# Mutating a minibinder against an HTH merR-type domain-containing protein

The binder covers a mostly helical surface of its target, an HTH merR-type domain-containing protein. Hydrophobic side chains from near both ends of the target chain make up much of this surface, alongside a patch of small residues bordered by charged ones.

Target sequence: MSLSEIKQLVSVAFQAGRMDAQFEMGLRSDRIRRKDAECYLASKGFEKQMIDKWVKNRLMKEYVGDSKNSPRYYSLKEINELVVSCQIKKMII

Starting binder, 89 residues: SEFEKLSEKQQLLVIAALSGDAELIEKLPLQNRNIVLVIKIVEKAAKDFSKEEREELIKFAEEQLKNAEDYSESSKLGMKVLIEMLKNL

In silico complex, binder last:
């Protein structure tokens, strides 16, 4: 890998730390609705069906409340960690 | 020592990065696993860099860390480990 490519890889991994810090400091809500999760993934170049694949393969959780017809929630932290893992894999292939 | 002041999770991150032990890496939370994998990838690539290229990468990493007050402690720790590794190549 070139120096430029290595700088990119470091930047990708380091940018993930800003979002993680926002969760740790309580500045950002972790639980988001399905459409917000899809929008986030689209902004990162992922297809919305990826959420279903990750849930099916037990790589992330789907959170449902106790009441009937409760909406489904997803962890933005879990989504971001998977996005970063995929970005790292794309850069080394 | 600075290492002893780290949390258990942070200590495991450092040990996994230094050793490169696949079993230790797989036990990390995904956030920390991503950080350690990047450190090991950079270590492998940087061994083929010139001294000038390694120095440029160190400066880049130090500049990133200088402006990183809003970054997670694990990310900042990972960057510090990366910088120290590069200085010792």
């Amino acid at each position: 890998m070139s120096l430029s490519e290595i700088k990119q890889l470091v930047s990708v991994a380091f940018q993930a730390g800003r979002m993680d810090a926002q969760f740790e400091m309580g500045l950002r809500s972790d639980r988001i609705r399905r459409k917000d999760a899809e929008c986030y993934l689209a902004s990162k170049g992922f297809e919305k069906q990826m959420i279903d694949k990750w849930v099916k393969n037990r790589l992330m959780k789907e959170y449902v409340g106790d009441s009937k017809n409760s909406p489904r929630y997803y962890s933005l932290k879990e989504i971001n960690e998977l996005v970063v893992s995929c970005q790292i894999k794309k850069m080394i292939i | 020592s600075e290492f002893e002041k780290l949390s258990e999770k942070q200590q495991l991150l450092v040990i996994a990065a230094l050793s490169g032990d696949a079993e230790l890496i797989e036990k990390l939370p995904l956030q920390n696993r991503n950080i350690v994998l990047v450190i090991k990838i950079v270590e492998k690539a940087a061994k083929d860099f010139s001294k000038e290229e390694r120095e440029e990468l160190i400066k880049f990493a130090e500049e990133q860390l200088k402006n990183a007050e809003d970054y997670s402690e694990s990310s900042k720790l990972g960057m510090k480990v990366l910088i120290e590794m590069l200085k010792n190549l």

The binder's third helix lies against target residues including Leu9, Ala13, Glu81 and Ile88. Its fourth and fifth helices cover Leu3, Lys7, Val10 and Phe14, and the loop between them reaches Gly17, Arg18 and Asp20.

All structures and binding outcomes here come from computation, with nothing measured by experiment. Each step mutates the working design, the best one so far, and is compared with it.

## 1. S72G/L82F

Binder Ser72, in the loop, touches target Gly17, Asp20 and Ala21, and binder Leu82, in helix 5, touches Val10. What do glycine and phenylalanine do here?

Result: The variant ranks about the same and is set aside. Gly72 keeps only the backbone hydrogen bond to Gly17, and Phe82 still meets Val10. The serine side chain seems dispensable in this setting.

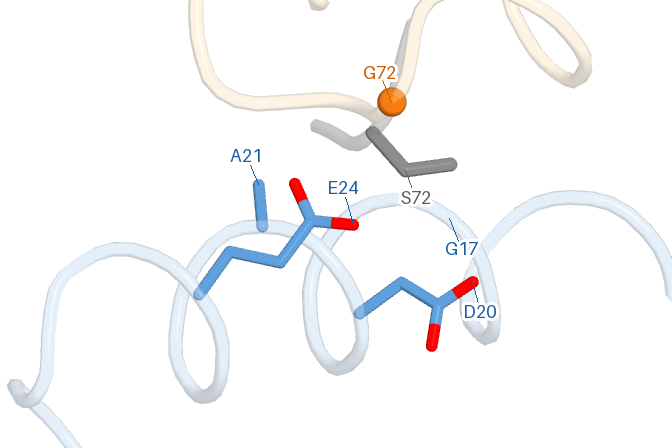
S72G beside target Gly17, Asp20 and Ala21, with the old side chain in gray, the new residue in orange and the target in blue. These views use one predicted model apiece and draw its polar contacts as dashes; only those that persist from model to model count as bonds in the text.

## 2. Q31I/A45P

In binder helix 3, Gln31 hydrogen-bonds to target Asp20 and touches Glu81, while Ala45 rests on Ile6. How do isoleucine and proline compare?

Result: Computed binding holds level, and the starting design stays. Ile31 touches both acids without the hydrogen bond, and Pro45 adds target Met1. Binder Asn34 loses its bond to Glu81, so gains and losses may cancel.

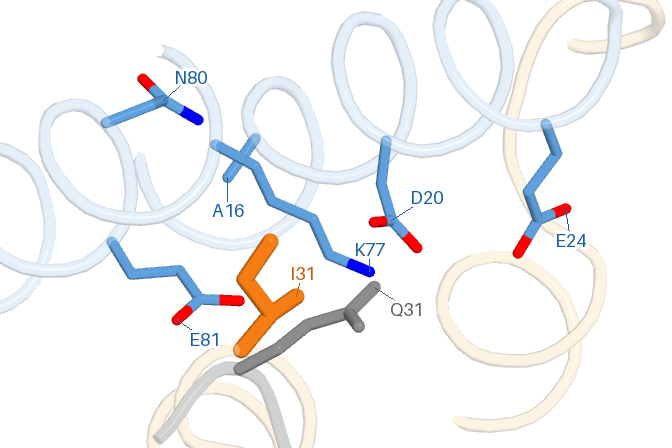
Q31I near target Asp20 and Glu81.

## 3. S72R

Binder Ser72 sits against the target's acidic Asp20. Does a positive charge change the ranking?

Result: The ranking hardly moves, and serine is retained. Arg72 forms salt bridges with target Asp20 and Glu24, which perhaps only repay the cost of desolvating and ordering a long side chain.

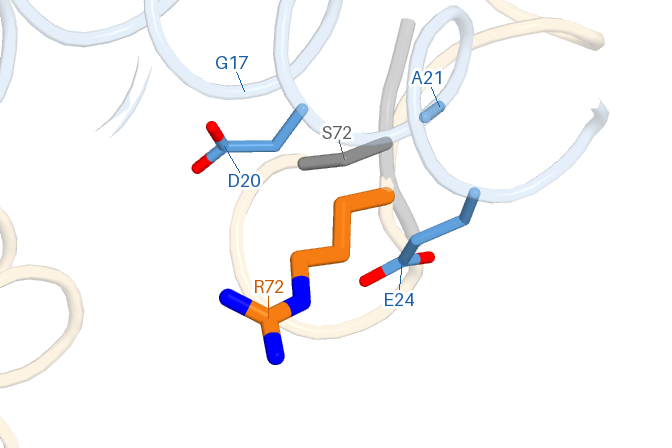
S72R with target Gly17, Asp20 and Glu24.

## 4. Q31F/L37I

Binder Gln31 contacts target Asp20 and Glu81, whereas Leu37, on the same helix, has no consistent partner. What follows from an aromatic ring at 31 and isoleucine at 37?

Result: The pair scores far above the start and becomes the working design. Phe31 spreads over Ala16 and Gly17 as well as both acids, Ile37 just grazes Ile88, and binder Ser72 gains a hydrogen bond to Asp20. Small target residues plausibly leave room for a ring, though this step cannot separate the two mutations.

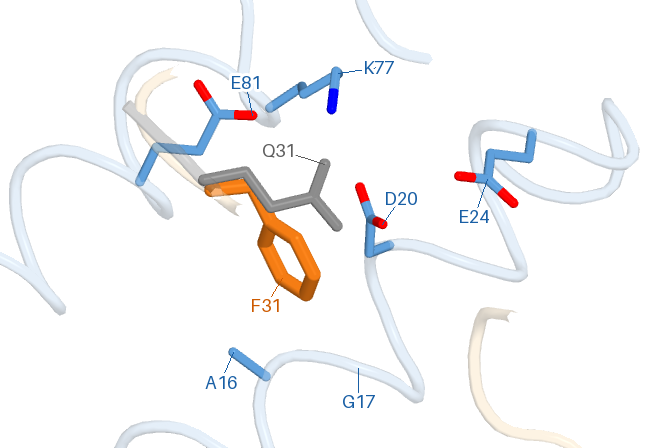
Q31F with target Ala16, Gly17, Asp20 and Glu81.

## 5. N34E/S75A

Binder Asn34, in helix 3, hydrogen-bonds to the backbone of target Glu81 and touches Val84, Ser85 and Ile88. Ser75, in helix 5, bonds to the backbone of target Phe14. How do glutamate and alanine fare?

Result: Computed binding goes down sharply. Glu34 bonds to Ser85 and leaves Val84, while Ala75 touches Phe14 and Gly17. Neither new side chain can donate a hydrogen bond to the backbone, and either loss could matter.

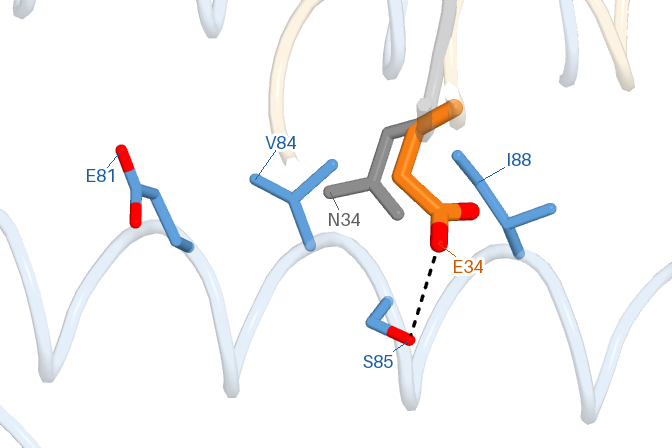
N34E among target Glu81, Val84, Ser85 and Ile88.

## 6. V42Y/L82F

Binder Val42, in helix 3, meets target Ile6, and binder Leu82 meets Val10. What happens when both become aromatic?

Result: The variant ranks far worse. Its modelled placement is too uncertain for contacts to be read. Since L82F is tolerated in step 1, crowding by Tyr42 is the likelier cause, though unproven.

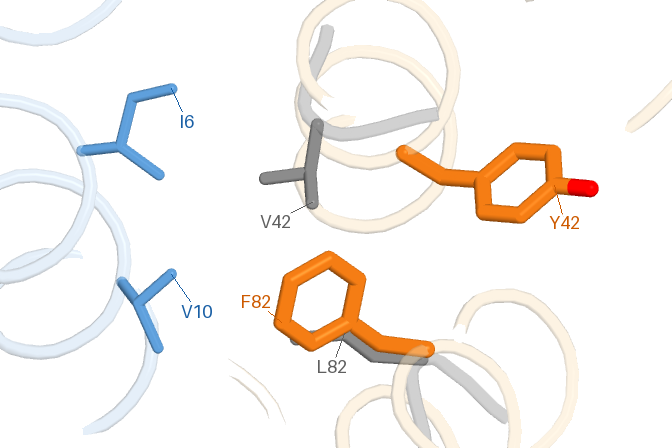
V42Y and L82F with target Ile6 and Val10.

## 7. F31I/N34L

Binder Phe31 covers target Ala16, Gly17, Asp20 and Glu81, and Asn34 bonds to the Glu81 backbone. What if both become aliphatic?

Result: This pair scores far below the working design. Ile31 reaches only Ala16 and Glu81, and Leu34 gives up both the hydrogen bond and Val84. Both changes may contribute.

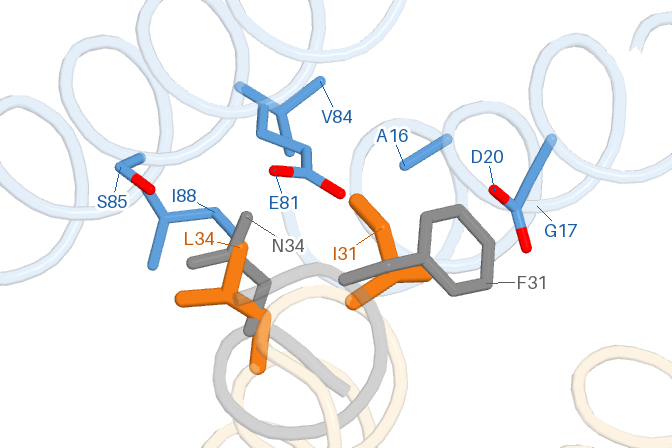
F31I and N34L near target Ala16, Gly17, Glu81 and Val84.

## 8. L30S

Binder Leu30, in helix 3, leans on the target's Glu81 and Leu82. What does a small polar residue do there?

Result: Computed binding goes down steeply. Ser30 touches only Glu81, and binder Asn34 loses its bond to the target backbone. Leucine probably both buries target Leu82 and steadies this part of the helix.

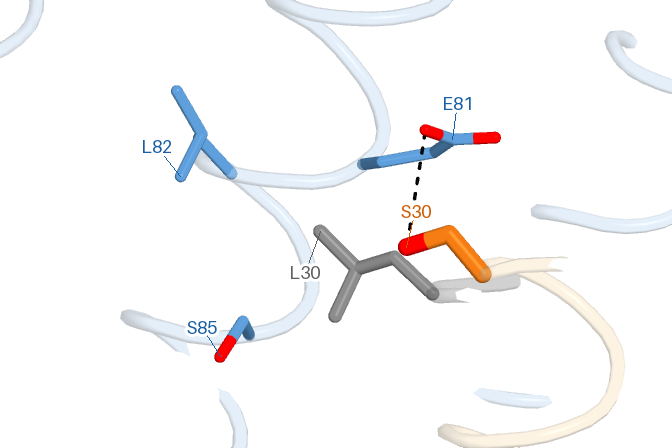
L30S beside target Glu81, Leu82 and Ser85.

## 9. N34Y

Binder Asn34 sits among target Val84, Ser85 and Ile88 while bonding to Glu81. How does tyrosine compare?

Result: It ranks far worse. Tyr34 bonds to Ser85 and keeps Ile88 but, like glutamate and leucine, loses Glu81 and Val84. This single mutation suggests that the site suits a short hydrogen-bond donor.

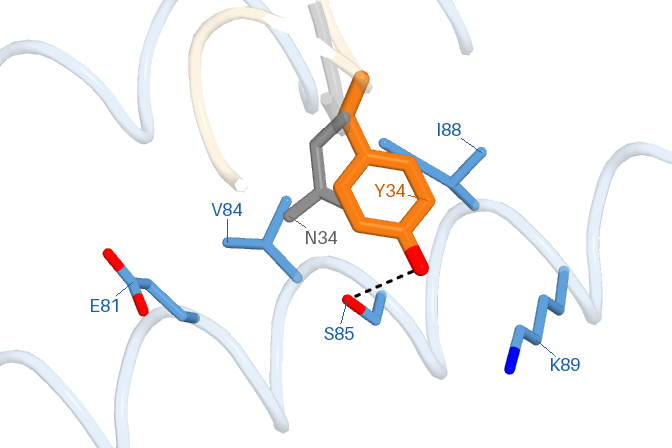
N34Y with target Glu81, Val84, Ser85 and Ile88.

## 10. F31I

Binder Phe31 spans target Ala16, Gly17, Asp20 and Glu81. What is the effect of isoleucine alone, with Ile37 still in place?

Result: The variant scores far below the working design. Ile31 misses Gly17 and Asp20, and binder Ser72 also parts from Asp20. This points to the ring as the main source of the gain in step 4.

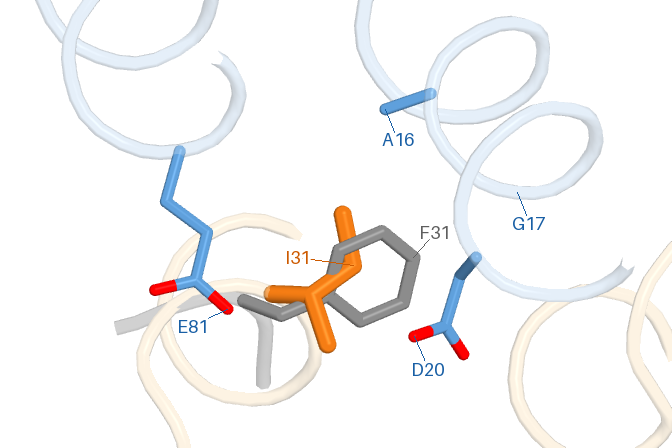
F31I against target Ala16, Gly17, Asp20 and Glu81.

## 11. F31I/V42I

Binder Phe31 lies over the target's Ala16 and Gly17 patch, and Val42 touches Ile6. What comes of isoleucine at both?

Result: Computed binding goes down by a wide margin. Ile31 retains only Glu81, and Ile42 finds no partner beyond Ile6. F31I alone could account for the drop, leaving the effect of V42I unclear.

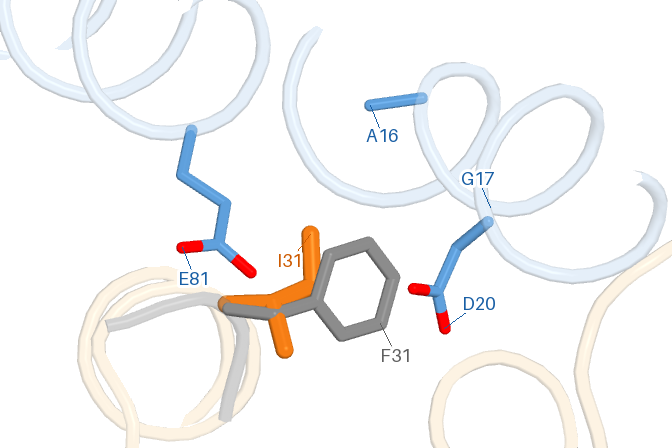
F31I with target Ala16, Gly17, Asp20 and Glu81 around it.

## 12. F31D/E56Y

Binder Phe31 contacts target Asp20 and Glu81, while Glu56, in helix 4, touches Leu3 and forms a salt bridge with Lys7. Where do aspartate and tyrosine leave the design?

Result: It ranks worse. Asp31 pairs with target Lys77 but sits near both acids, and Tyr56 keeps Leu3 and hydrogen-bonds to Lys7. Losing the ring and adding repulsion probably hurt. The new polar contacts may explain why the drop is milder than with F31I.

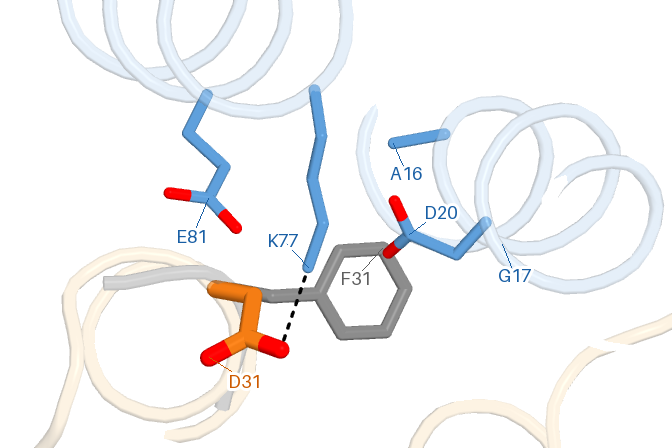
F31D near target Asp20, Lys77 and Glu81.

## 13. V38W

Binder Val38, in helix 3, nestles among target Leu9, Val10, Ala13 and Ile88. How does a much larger hydrophobic residue score?

Result: Tryptophan scores far below valine. It touches only Ala13 and Ile88, and binder Asn34 and Leu82 lose target Val84 and Val10, respectively. Its bulk likely pushes the helices out of position.

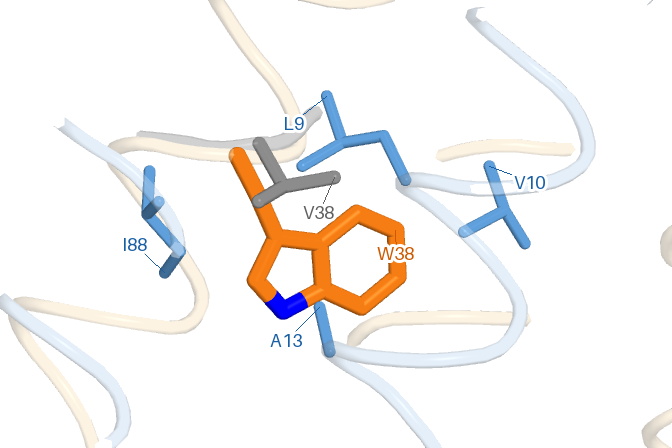
V38W among target Leu9, Val10, Ala13 and Ile88.

## 14. V38S

What if binder Val38, in that same hydrophobic cluster on the target, becomes a small polar serine?

Result: Computed binding is essentially unchanged, and valine stays. Ser38 touches only Leu9. Binder Ile35 picks up target Phe14 as other residues leave it, and Gln64 bonds to target Gln15. The interface appears to adjust to a gap more easily than to bulk.

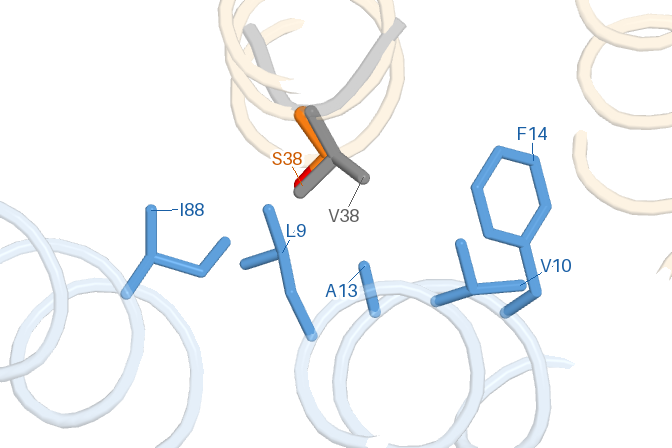
V38S with target Leu9, Val10, Ala13 and Phe14.

## 15. E53D/S75H

Binder Glu53, in helix 4, touches target Leu3, and Ser75 bonds to the Phe14 backbone. What follows from shortening one and enlarging the other?

Result: The pair ranks far worse. Asp53 keeps Leu3, while His75 touches Phe14, Ala16 and Gly17 and shifts its bond to the Gly17 backbone. Binder Ser72 loses its bond to Asp20. Histidine may crowd the patch that Phe31 uses, although its effect is not isolated.

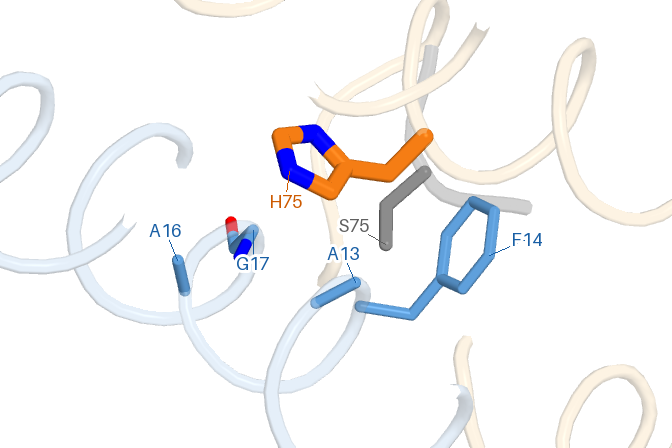
S75H beside target Phe14, Ala16 and Gly17.

## 16. L30A/M79A

Binder Leu30 touches target Glu81 and Leu82, and Met79, in helix 5, touches Val10 and Phe14. What does alanine at both do?

Result: Computed binding goes down a long way. Ala30 loses target Leu82, Ala79 loses Val10, and packing around Phe14 thins. This fits the loss seen with L30S, so the share owed to M79A is unknown.

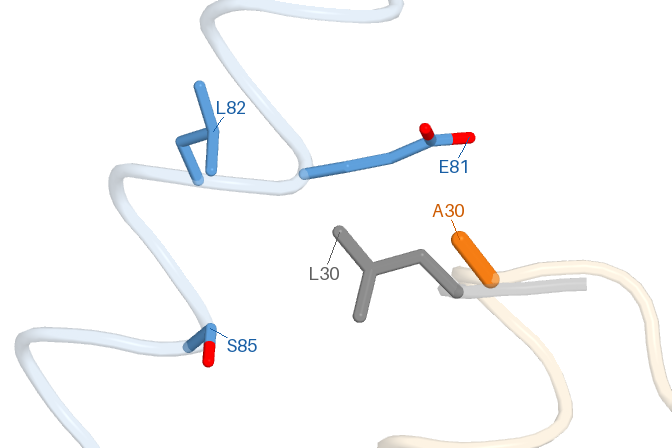
L30A near target Glu81, Leu82 and Ser85.

## 17. I41T

Binder Ile41, in helix 3, contacts target Leu9 and Ile92. How does the smaller, more polar threonine rank?

Result: It ranks better and becomes the working design. Thr41 touches the same residues, so the contacts do not explain the gain.

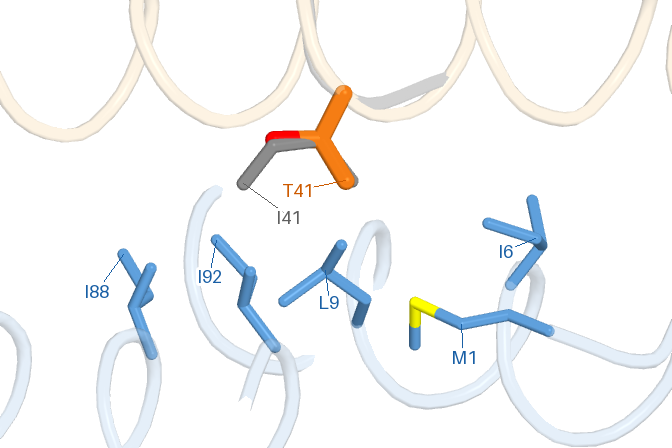
I41T with target Leu9, Ile88 and Ile92.

## The final design

The best design carries Q31F/L37I/I41T and scores far above the start, with a confidently predicted interface.

Final sequence: SEFEKLSEKQQLLVIAALSGDAELIEKLPLFNRNIVIVIKTVEKAAKDFSKEEREELIKFAEEQLKNAEDYSESSKLGMKVLIEMLKNL

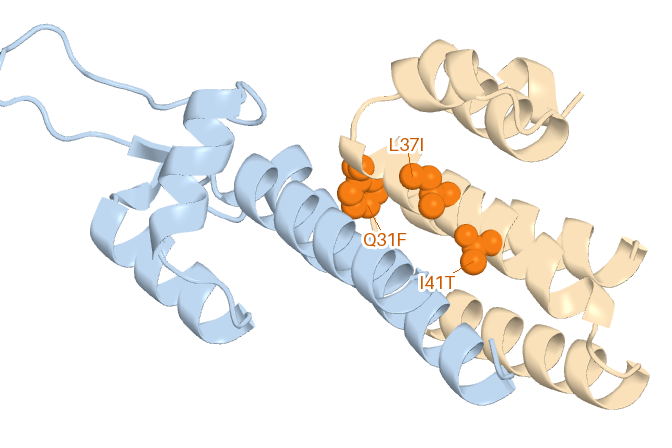
The whole final complex, with the target pale blue, the binder pale orange and the side chains changed by Q31F/L37I/I41T as orange spheres.

## What this target wants from a binder

The predictions favor three features on binder helix 3: phenylalanine at 31 over target Ala16 and Gly17, leucine at 30 reaching target Leu82, and asparagine at 34 bonding to the Glu81 backbone. Further along, they favor a small residue at 38 and threonine over isoleucine at 41. Paired mutations suggest, less firmly, keeping binder Val42 against Ile6, Ser75 bonded to the Phe14 backbone and Met79 over Val10 and Phe14.

Extra salt bridges from position 72 bring no predicted gain. The predictions argue against shrinking Leu30, removing the ring at 31, replacing Asn34 or placing a bulky side chain at 38, and probably at 42 or 75.